The binder covers a surface where helices meet a strand on its target, a putative quinol monooxygenase from an unclassified Flavobacterium. Hydrophobic side chains make up much of this patch, with charged and polar ones alongside.

Target sequence: MEKSAINTTKTLLASFSAKDEKSSIELKNALNYLADLSKNEEGIIRYEVFRSDNNQLEYFVLETWSGEWALEKHLTQSHVLEFVQHCKLMLAAPFTIMPLSMPFKADWINPLLTHGIGLN

Starting minibinder, 80 residues: MRVKVRIHNVEFLGGNTVEAIAHVRRKSDGNIFFLWVERKNGRLTVVYAPENTPEERKDIPALAREKLAEAVREKKAALQ

Co-folded model of the target and the binder:
């Protein structure tokens, strides 16, 4: 890994499969609410919600946290635990989380993806 | 063991049934899973994510049973 700040960030892709169309609508609303609250958490860097164009039942959240501490704190917040409980009613199976890393050296990292340093 | 387990969202259902969420972290790569667990009449059932390896599936029930028992005791104490 590169500098200590880059080495400590945590990027995740969460994947959600709704049971049916009614549950998909509920999931969309639940994810919107979750995202609104999560964007206010200490250590948040990125929290973006997506829905598959190919399958209206599939949702994804791309999230980046400043460190393991922020992610651990996030995963125990009441709004997260309430969402996780709600997921049992909406999803066909437990959602999954995939940890991600940048495969490139920092010296040419896309400025838009990491430019939070310069875009203020 | 190959995973770390915490229990969240303990719910008491009728018929000696407890449901909860298992927050599981895989030690090899740090991957995280929120799995559905149920204990009914002493029998534990886990709904796994597809990415869970056979070895993890052997480890998870014992850890989840232990952590669920702890979480149940804590929740019952808090209801006093």
């Amino acid at each position: 890994m590169e500098k200590s700040a880059i080495n400590t960030t945590k990027t995740l892709l969460a994947s959600f499969s709704a049971k049916d169309e009614k549950s998909s609508i509920e999931l969309k609303n639940a994810l919107n609410y979750l995202a609104d609250l999560s964007k206010n958490e200490e250590g948040i860097i990125r929290y973006e919600v997506f829905r598959s164009d190919n399958n209206q039942l599939e949702y994804f959240v791309l999230e980046t946290w400043s460190g393991e501490w922020a992610l651990e704190k996030h995963l125990t917040q009441s709004h997260v635990l309430e969402f996780v409980q709600h997921c049992k009613l909406m999803l066909a199976a437990p959602f999954t989380i995939m940890p991600l890393s940048m495969p490139f050296k920092a010296d040419w990292i896309n400025p838009l993806l990491t430019h939070g340093i310069g875009l203020n | 063991m190959r995973v770390k387990v915490r229990i969240h969202n303990v719910e008491f259902l009728g018929g000696n049934t407890v449901e909860a969420i298992a927050h599981v972290r895989r030690k090899s790569d740090g991957n995280i899973f929120f799995l559905w667990v149920e204990r009914k009449n002493g029998r534990l059932t886990v709904v796994y994510a597809p990415e869970n390896t056979p070895e993890e599936r052997k480890d998870i029930p014992a850890l989840a049973r232990e952590k669920l028992a702890e979480a149940v005791r804590e929740k019952k104490a808090a209801l006093q």

At the start, binder I21, H23, I32 and F34 together cover target L75, V84, F95 and I97, while binder R6, E19 and R25 supply salt bridges. All structures and binding outcomes here are computed, and none is measured. Each trial makes one or more replacements in the parent sequence, meaning the best design so far.

Does M1->H help or harm binding?

Prediction: It helps, and the variant becomes the parent sequence. Neither residue at this end of the binder makes steady contact, so there is no direct explanation. Elsewhere, binder I21, H23 and N31 gain contacts with target L81, E72 and M98, respectively.

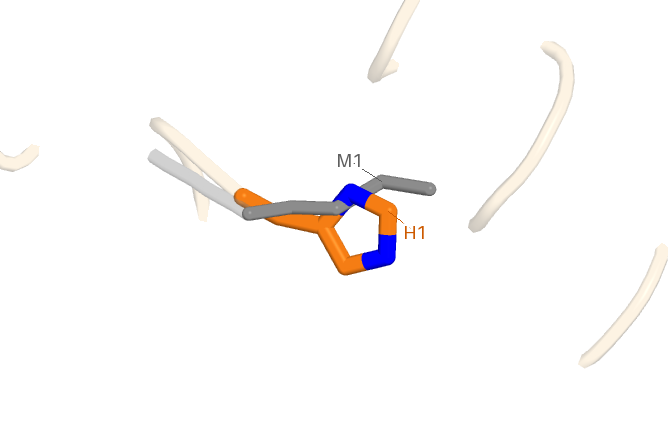
M1->H, with no target residue near enough to draw; close-ups show old side chains gray, new ones orange and target residues blue. Each close-up shows one of several predicted models, with close polar atoms joined by dashes; the text goes by what most predictions agree on, which may be fewer bonds.

If you tried P50->D, what would you anticipate for binding?

Prediction: A large decline. The loop proline only grazes target T96, and aspartate only grazes target P94 and T96. Binder H23, N31 and W36 lose contacts, suggesting that the rigid proline ring helps position the wider interface.

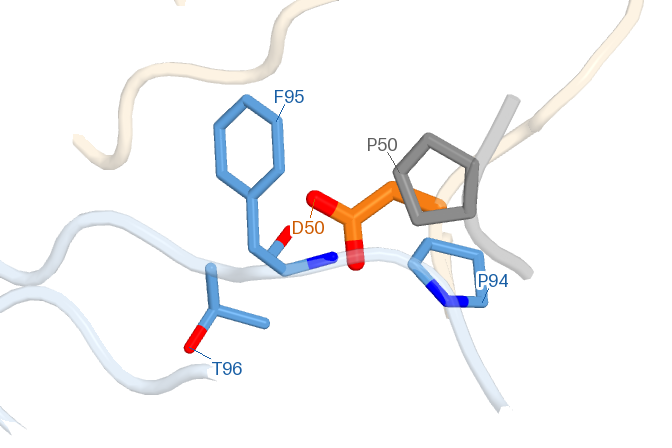
P50->D beside target P94, F95 and T96.

Does A49->L leave binding better or worse than in the parent sequence?

Prediction: Worse. Alanine in this loop brushes target P94, whereas leucine finds no steady partner, and the contacts gained with M1->H disappear. The larger side chain may fit poorly here.

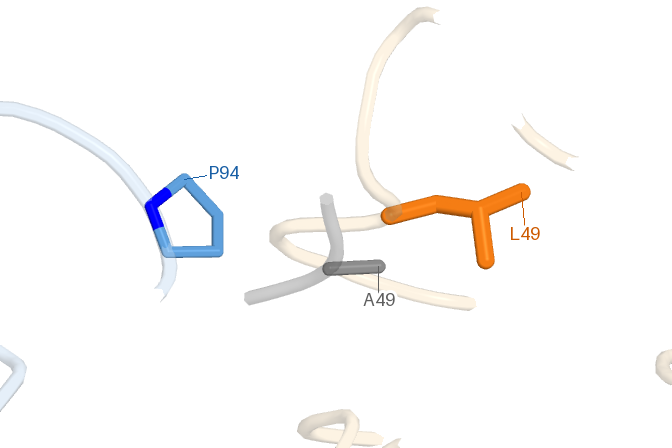
A49->L beside target P94.

Is the Y48->K variant expected to bind more strongly?

Prediction: No, it appears to bind far more weakly. The loop tyrosine makes only glancing contact with target P94. The variant cannot be placed reliably on the target, so its contacts offer no explanation, though the aromatic ring may support the binder's own structure.

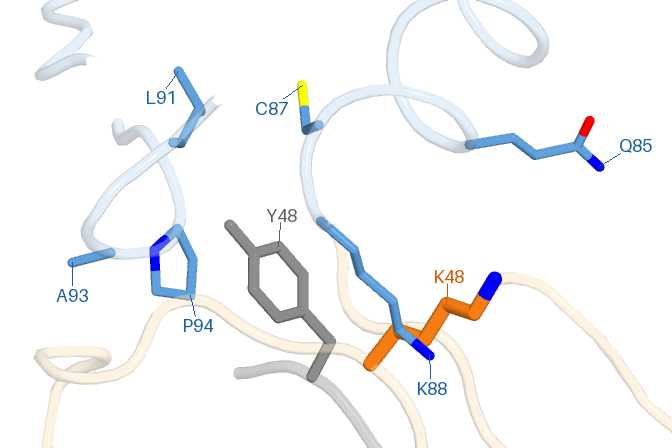
Y48->K laid onto the parent's pose, with target Q85, C87, K88, L91, A93 and P94.

Do R6->K and L63->I together help or harm binding?

Prediction: Neither, really, and the parent sequence stays. On the binder's first strand, lysine keeps the positive charge and the salt bridge to target E72. Binder position 63, in the helix, has no steady contact with either side chain.

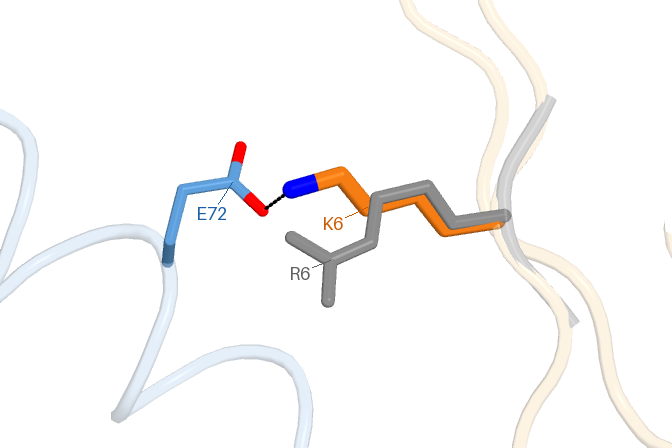
R6->K beside target E72.

What would you expect from I32->F?

Prediction: A decline in binding. On the binder's fourth strand, isoleucine rests against target L75 and I97 and shares a backbone hydrogen bond with the latter. Phenylalanine also reaches target L12 and L71 but loses that bond. Its bulk may disturb the pairing of the two strands, costing more than the added contact returns.

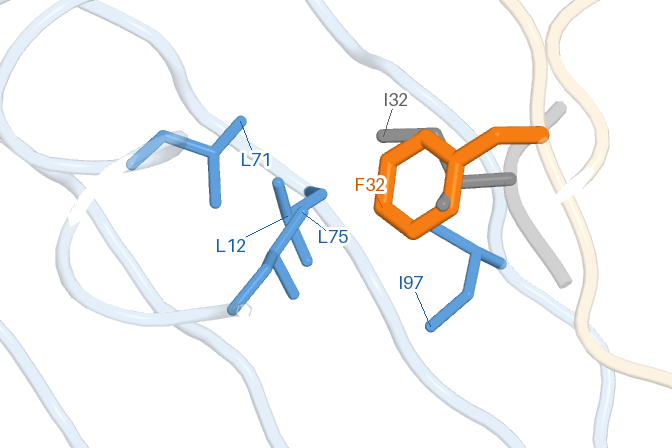
I32->F among target L12, L71, L75 and I97.

Is binding better or worse after H23->Q?

Prediction: Far better, and the replacement is carried forward. Histidine on the third strand hydrogen-bonds to target E72 and lies against target L75, while glutamine merely brushes L75. The benefit may therefore arise elsewhere: although some contacts lapse, binder N9 gains hydrogen bonds to target Q85 and the L81 backbone, and binder E19 gains a salt bridge to target K88. A flexible glutamine may let the sheet settle differently.

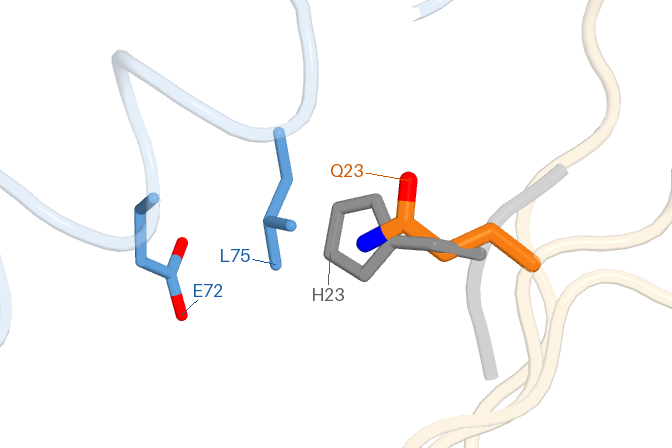
H23->Q beside target E72 and L75.

Should the N52->L variant bind more strongly?

Prediction: No, it appears to bind more weakly. Neither loop residue holds a contact with the target, yet the bonds just gained by binder N9 and E19 vanish, while binder R6 and Q23 engage target E72. The effect is presumably indirect, perhaps through loop shape.

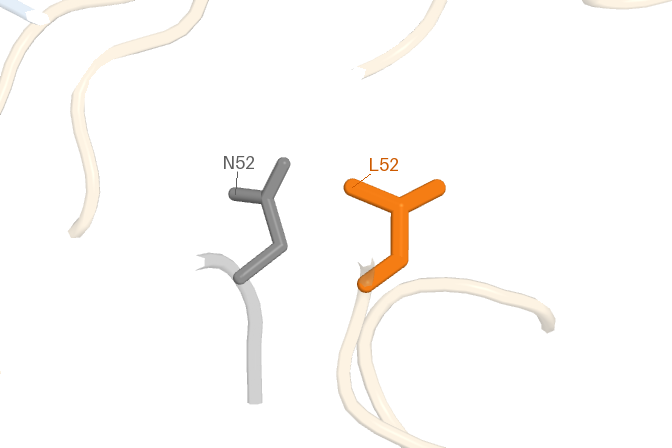
N52->L, with no target residue close enough to show.

Does combining L35->F with P50->D help or harm binding?

Prediction: It harms binding greatly. Binder L35, on the fourth strand, sits against target P94, and binder P50 against target A93. Phenylalanine keeps no steady contact, and aspartate only skims target P94. P50->D is already damaging alone in an earlier parent, so the share due to L35->F is unknown.

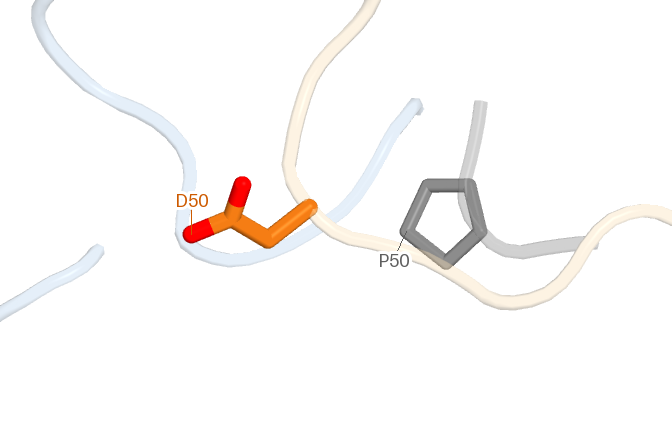
P50->D, with the old binder laid onto the new pose and no target residue near enough to draw.

If you tried N9->S, how would you expect binding to change?

Prediction: A large decline. From its loop, asparagine hydrogen-bonds to target Q85 and the backbone of target L81. Serine makes neither bond and scarcely reaches L81, probably because its hydroxyl sits on too short a side chain to stand in for the amide.

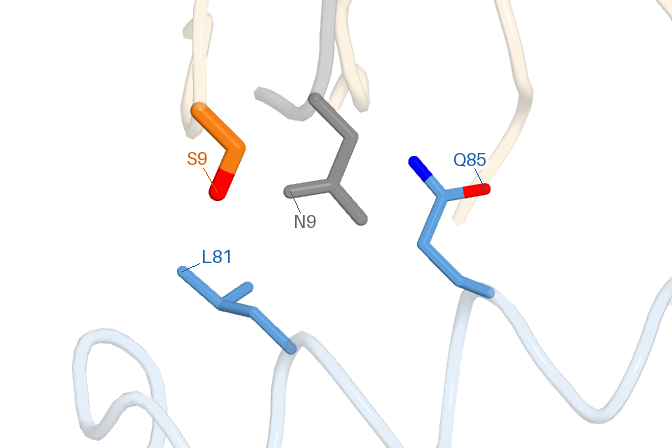
N9->S beside target L81 and Q85.

Do F33->W and P54->E leave binding better or worse?

Prediction: Better, and both enter the parent sequence. On the fourth strand, tryptophan preserves the packing against target T96 and adds a hydrogen bond to it. Binder position 54, in the helix, has no steady contact before or after. Tryptophan is thus the likelier contributor, but the trial does not separate the two. Binder F34 and W36 also gain contact with target L81 and C87, while binder N9 loses its hydrogen bonds.

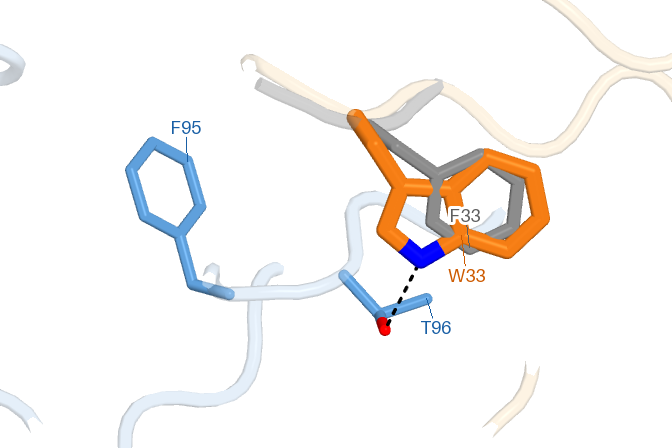
F33->W beside target F95 and T96.

Is the K58->A variant predicted to bind more strongly?

Prediction: No, it appears comparable and is not kept. Neither residue at this helix position engages the target. Binder N9 recovers its hydrogen bonds as binder H8, F34 and W36 lose some packing, possibly an even trade.

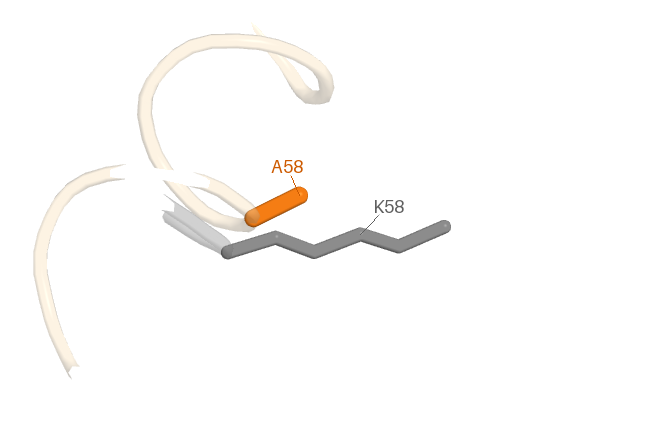
K58->A, with no target residue in drawing range.

Does F34->S help or harm binding?

Prediction: It harms binding greatly. From the fourth strand, phenylalanine spans target L75, L81, V84, F95 and I97, joining the helical and strand sides of the site. Serine retains only F95, and this small polar group probably leaves the hydrophobic center poorly filled.

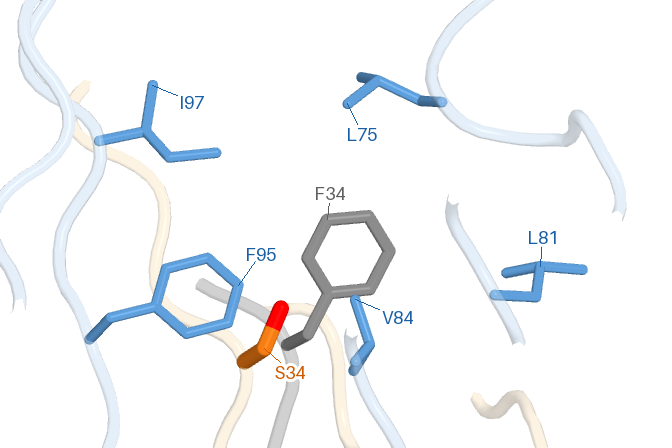
F34->S among target L75, L81, V84, F95 and I97.

What outcome would you anticipate for K4->E?

Prediction: Essentially no change in binding, so the parent sequence stands. Neither side chain at this first-strand position has a steady target partner, which may be why reversing the charge matters so little.

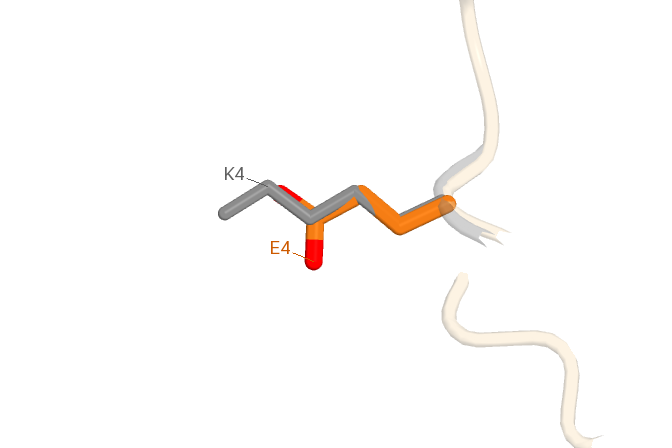
K4->E, with no target residue near enough to appear.

Does G30->L leave binding better or worse than in the parent sequence?

Prediction: Far worse. Glycine on the fourth strand lightly touches target I97 and P99. Leucine instead grazes target E68, and neighboring binder N31 loses target M98. Having no side chain, glycine may allow a backbone shape or close approach that leucine cannot.

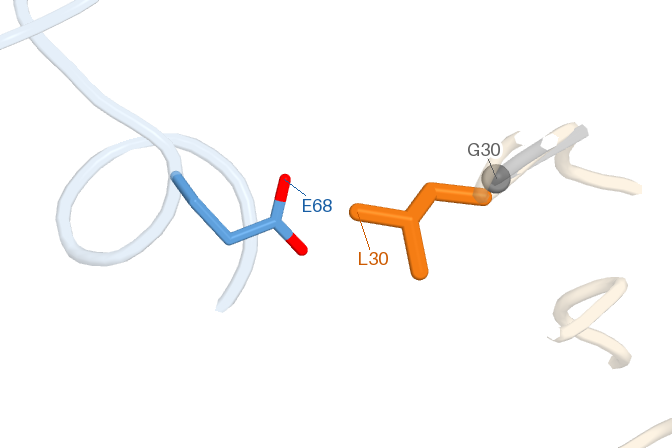
G30->L near target E68, with the old binder laid onto the new pose.

Would the W33->T variant bind more strongly?

Prediction: No, it appears to bind far more weakly. Tryptophan's packing and hydrogen bond with target T96 give way to faint contacts with target P94, F95 and T96. Threonine generally suits strands, but it seems to lack the broad surface that phenylalanine and tryptophan offer here.

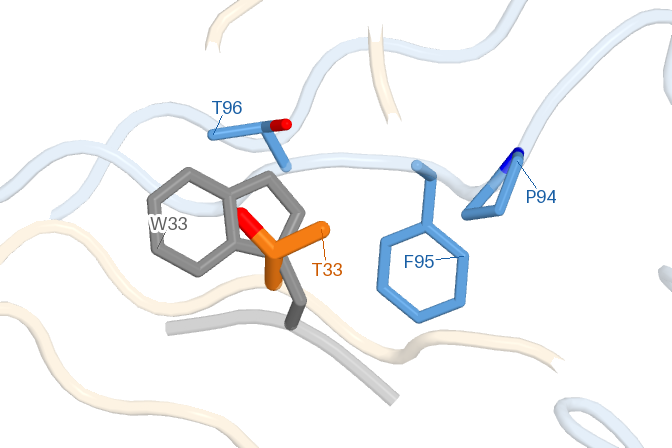
W33->T beside target P94, F95 and T96.

Does K67->R help or harm binding?

Prediction: Neither, really, and it is not carried forward. The replacement conserves a positive charge in the binder's helix, where neither residue makes lasting contact with the target.

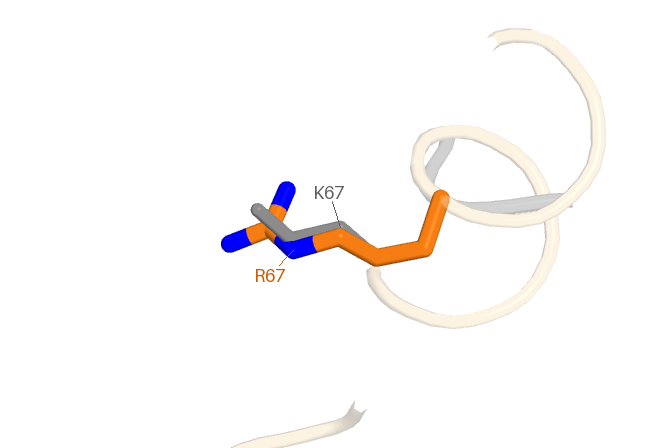
K67->R, with no target residue close enough to draw.

If you tried K4->E and N52->L together, what would you expect?

Prediction: Essentially no change in binding, and neither is kept. Both positions lack steady target contacts before and after. N52->L alone is unfavorable in an earlier parent, so its cost seems to depend on the surrounding sequence.

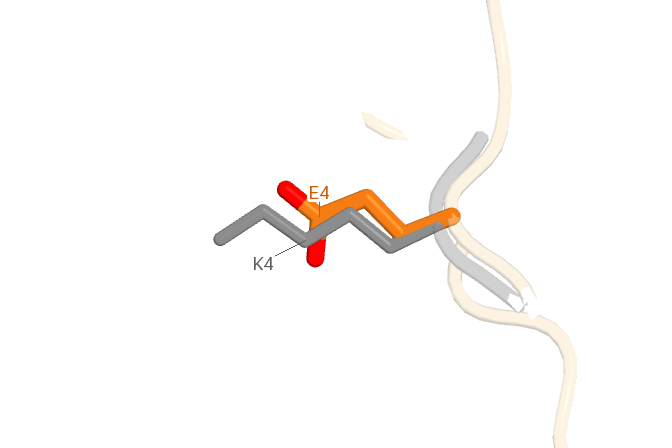
K4->E from the paired replacement, with no target residue close enough to show.

Is binding better or worse with R25->K?

Prediction: Neither; it looks about equal, and arginine stays. On the third strand, arginine forms salt bridges with target E68 and E72, while lysine keeps only E68. A positive charge here apparently need not reach both.

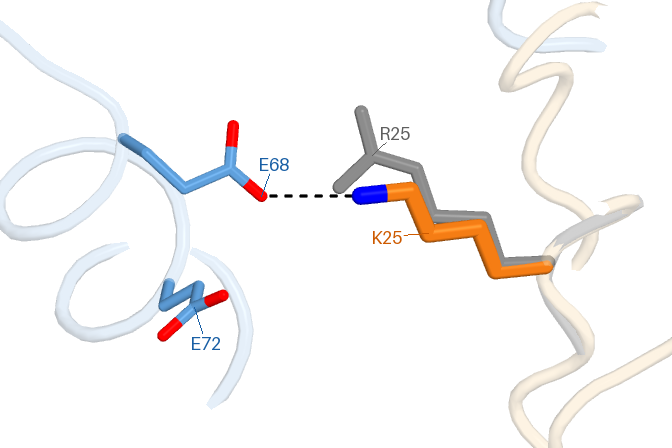
R25->K beside target E68 and E72.

The best design overall carries M1->H, H23->Q, F33->W and P54->E. It is predicted to bind far better than the starting design, and its interface is modelled with confidence.

Final sequence: HRVKVRIHNVEFLGGNTVEAIAQVRRKSDGNIWFLWVERKNGRLTVVYAPENTEEERKDIPALAREKLAEAVREKKAALQ

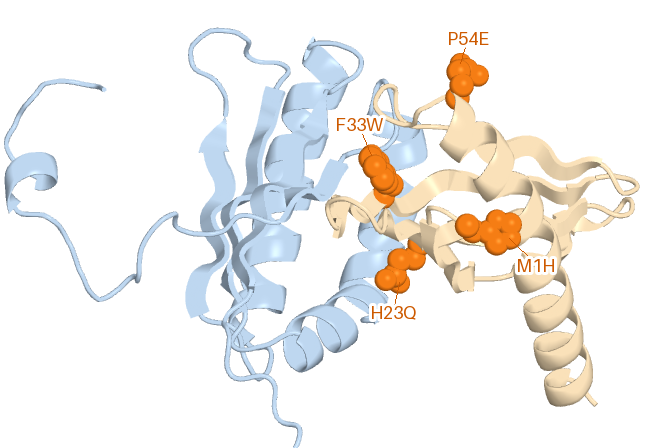
The final complex, with the target pale blue, the binder pale orange and side chains that differ from the start as orange spheres.

Against this target, the predictions favor an interface built around the binder's fourth strand. Binder F34 supplies a large hydrophobic ring between the target's helices and strand, and binder I32 pairs its backbone with target I97. Binder position 33 does well with an aromatic residue against target T96, tryptophan in the best design. Binder W36 covers target C87, K88, A93 and P94, though no trial tests it.

Around that core, the predictions favor glutamine over histidine at binder position 23, beside target L75, and asparagine over serine at binder position 9, beside target L81. Binder E19 and R25 complement target K88 and the acidic pair E68 and E72, with lysine serving about as well as that arginine.

The predictions argue against small polar residues at binder positions 33 and 34, added bulk at binder G30, I32 and A49, and the charged replacements Y48->K and P50->D. Several of these positions make little direct contact, so a light touch on the target does not mean that a residue is free to change.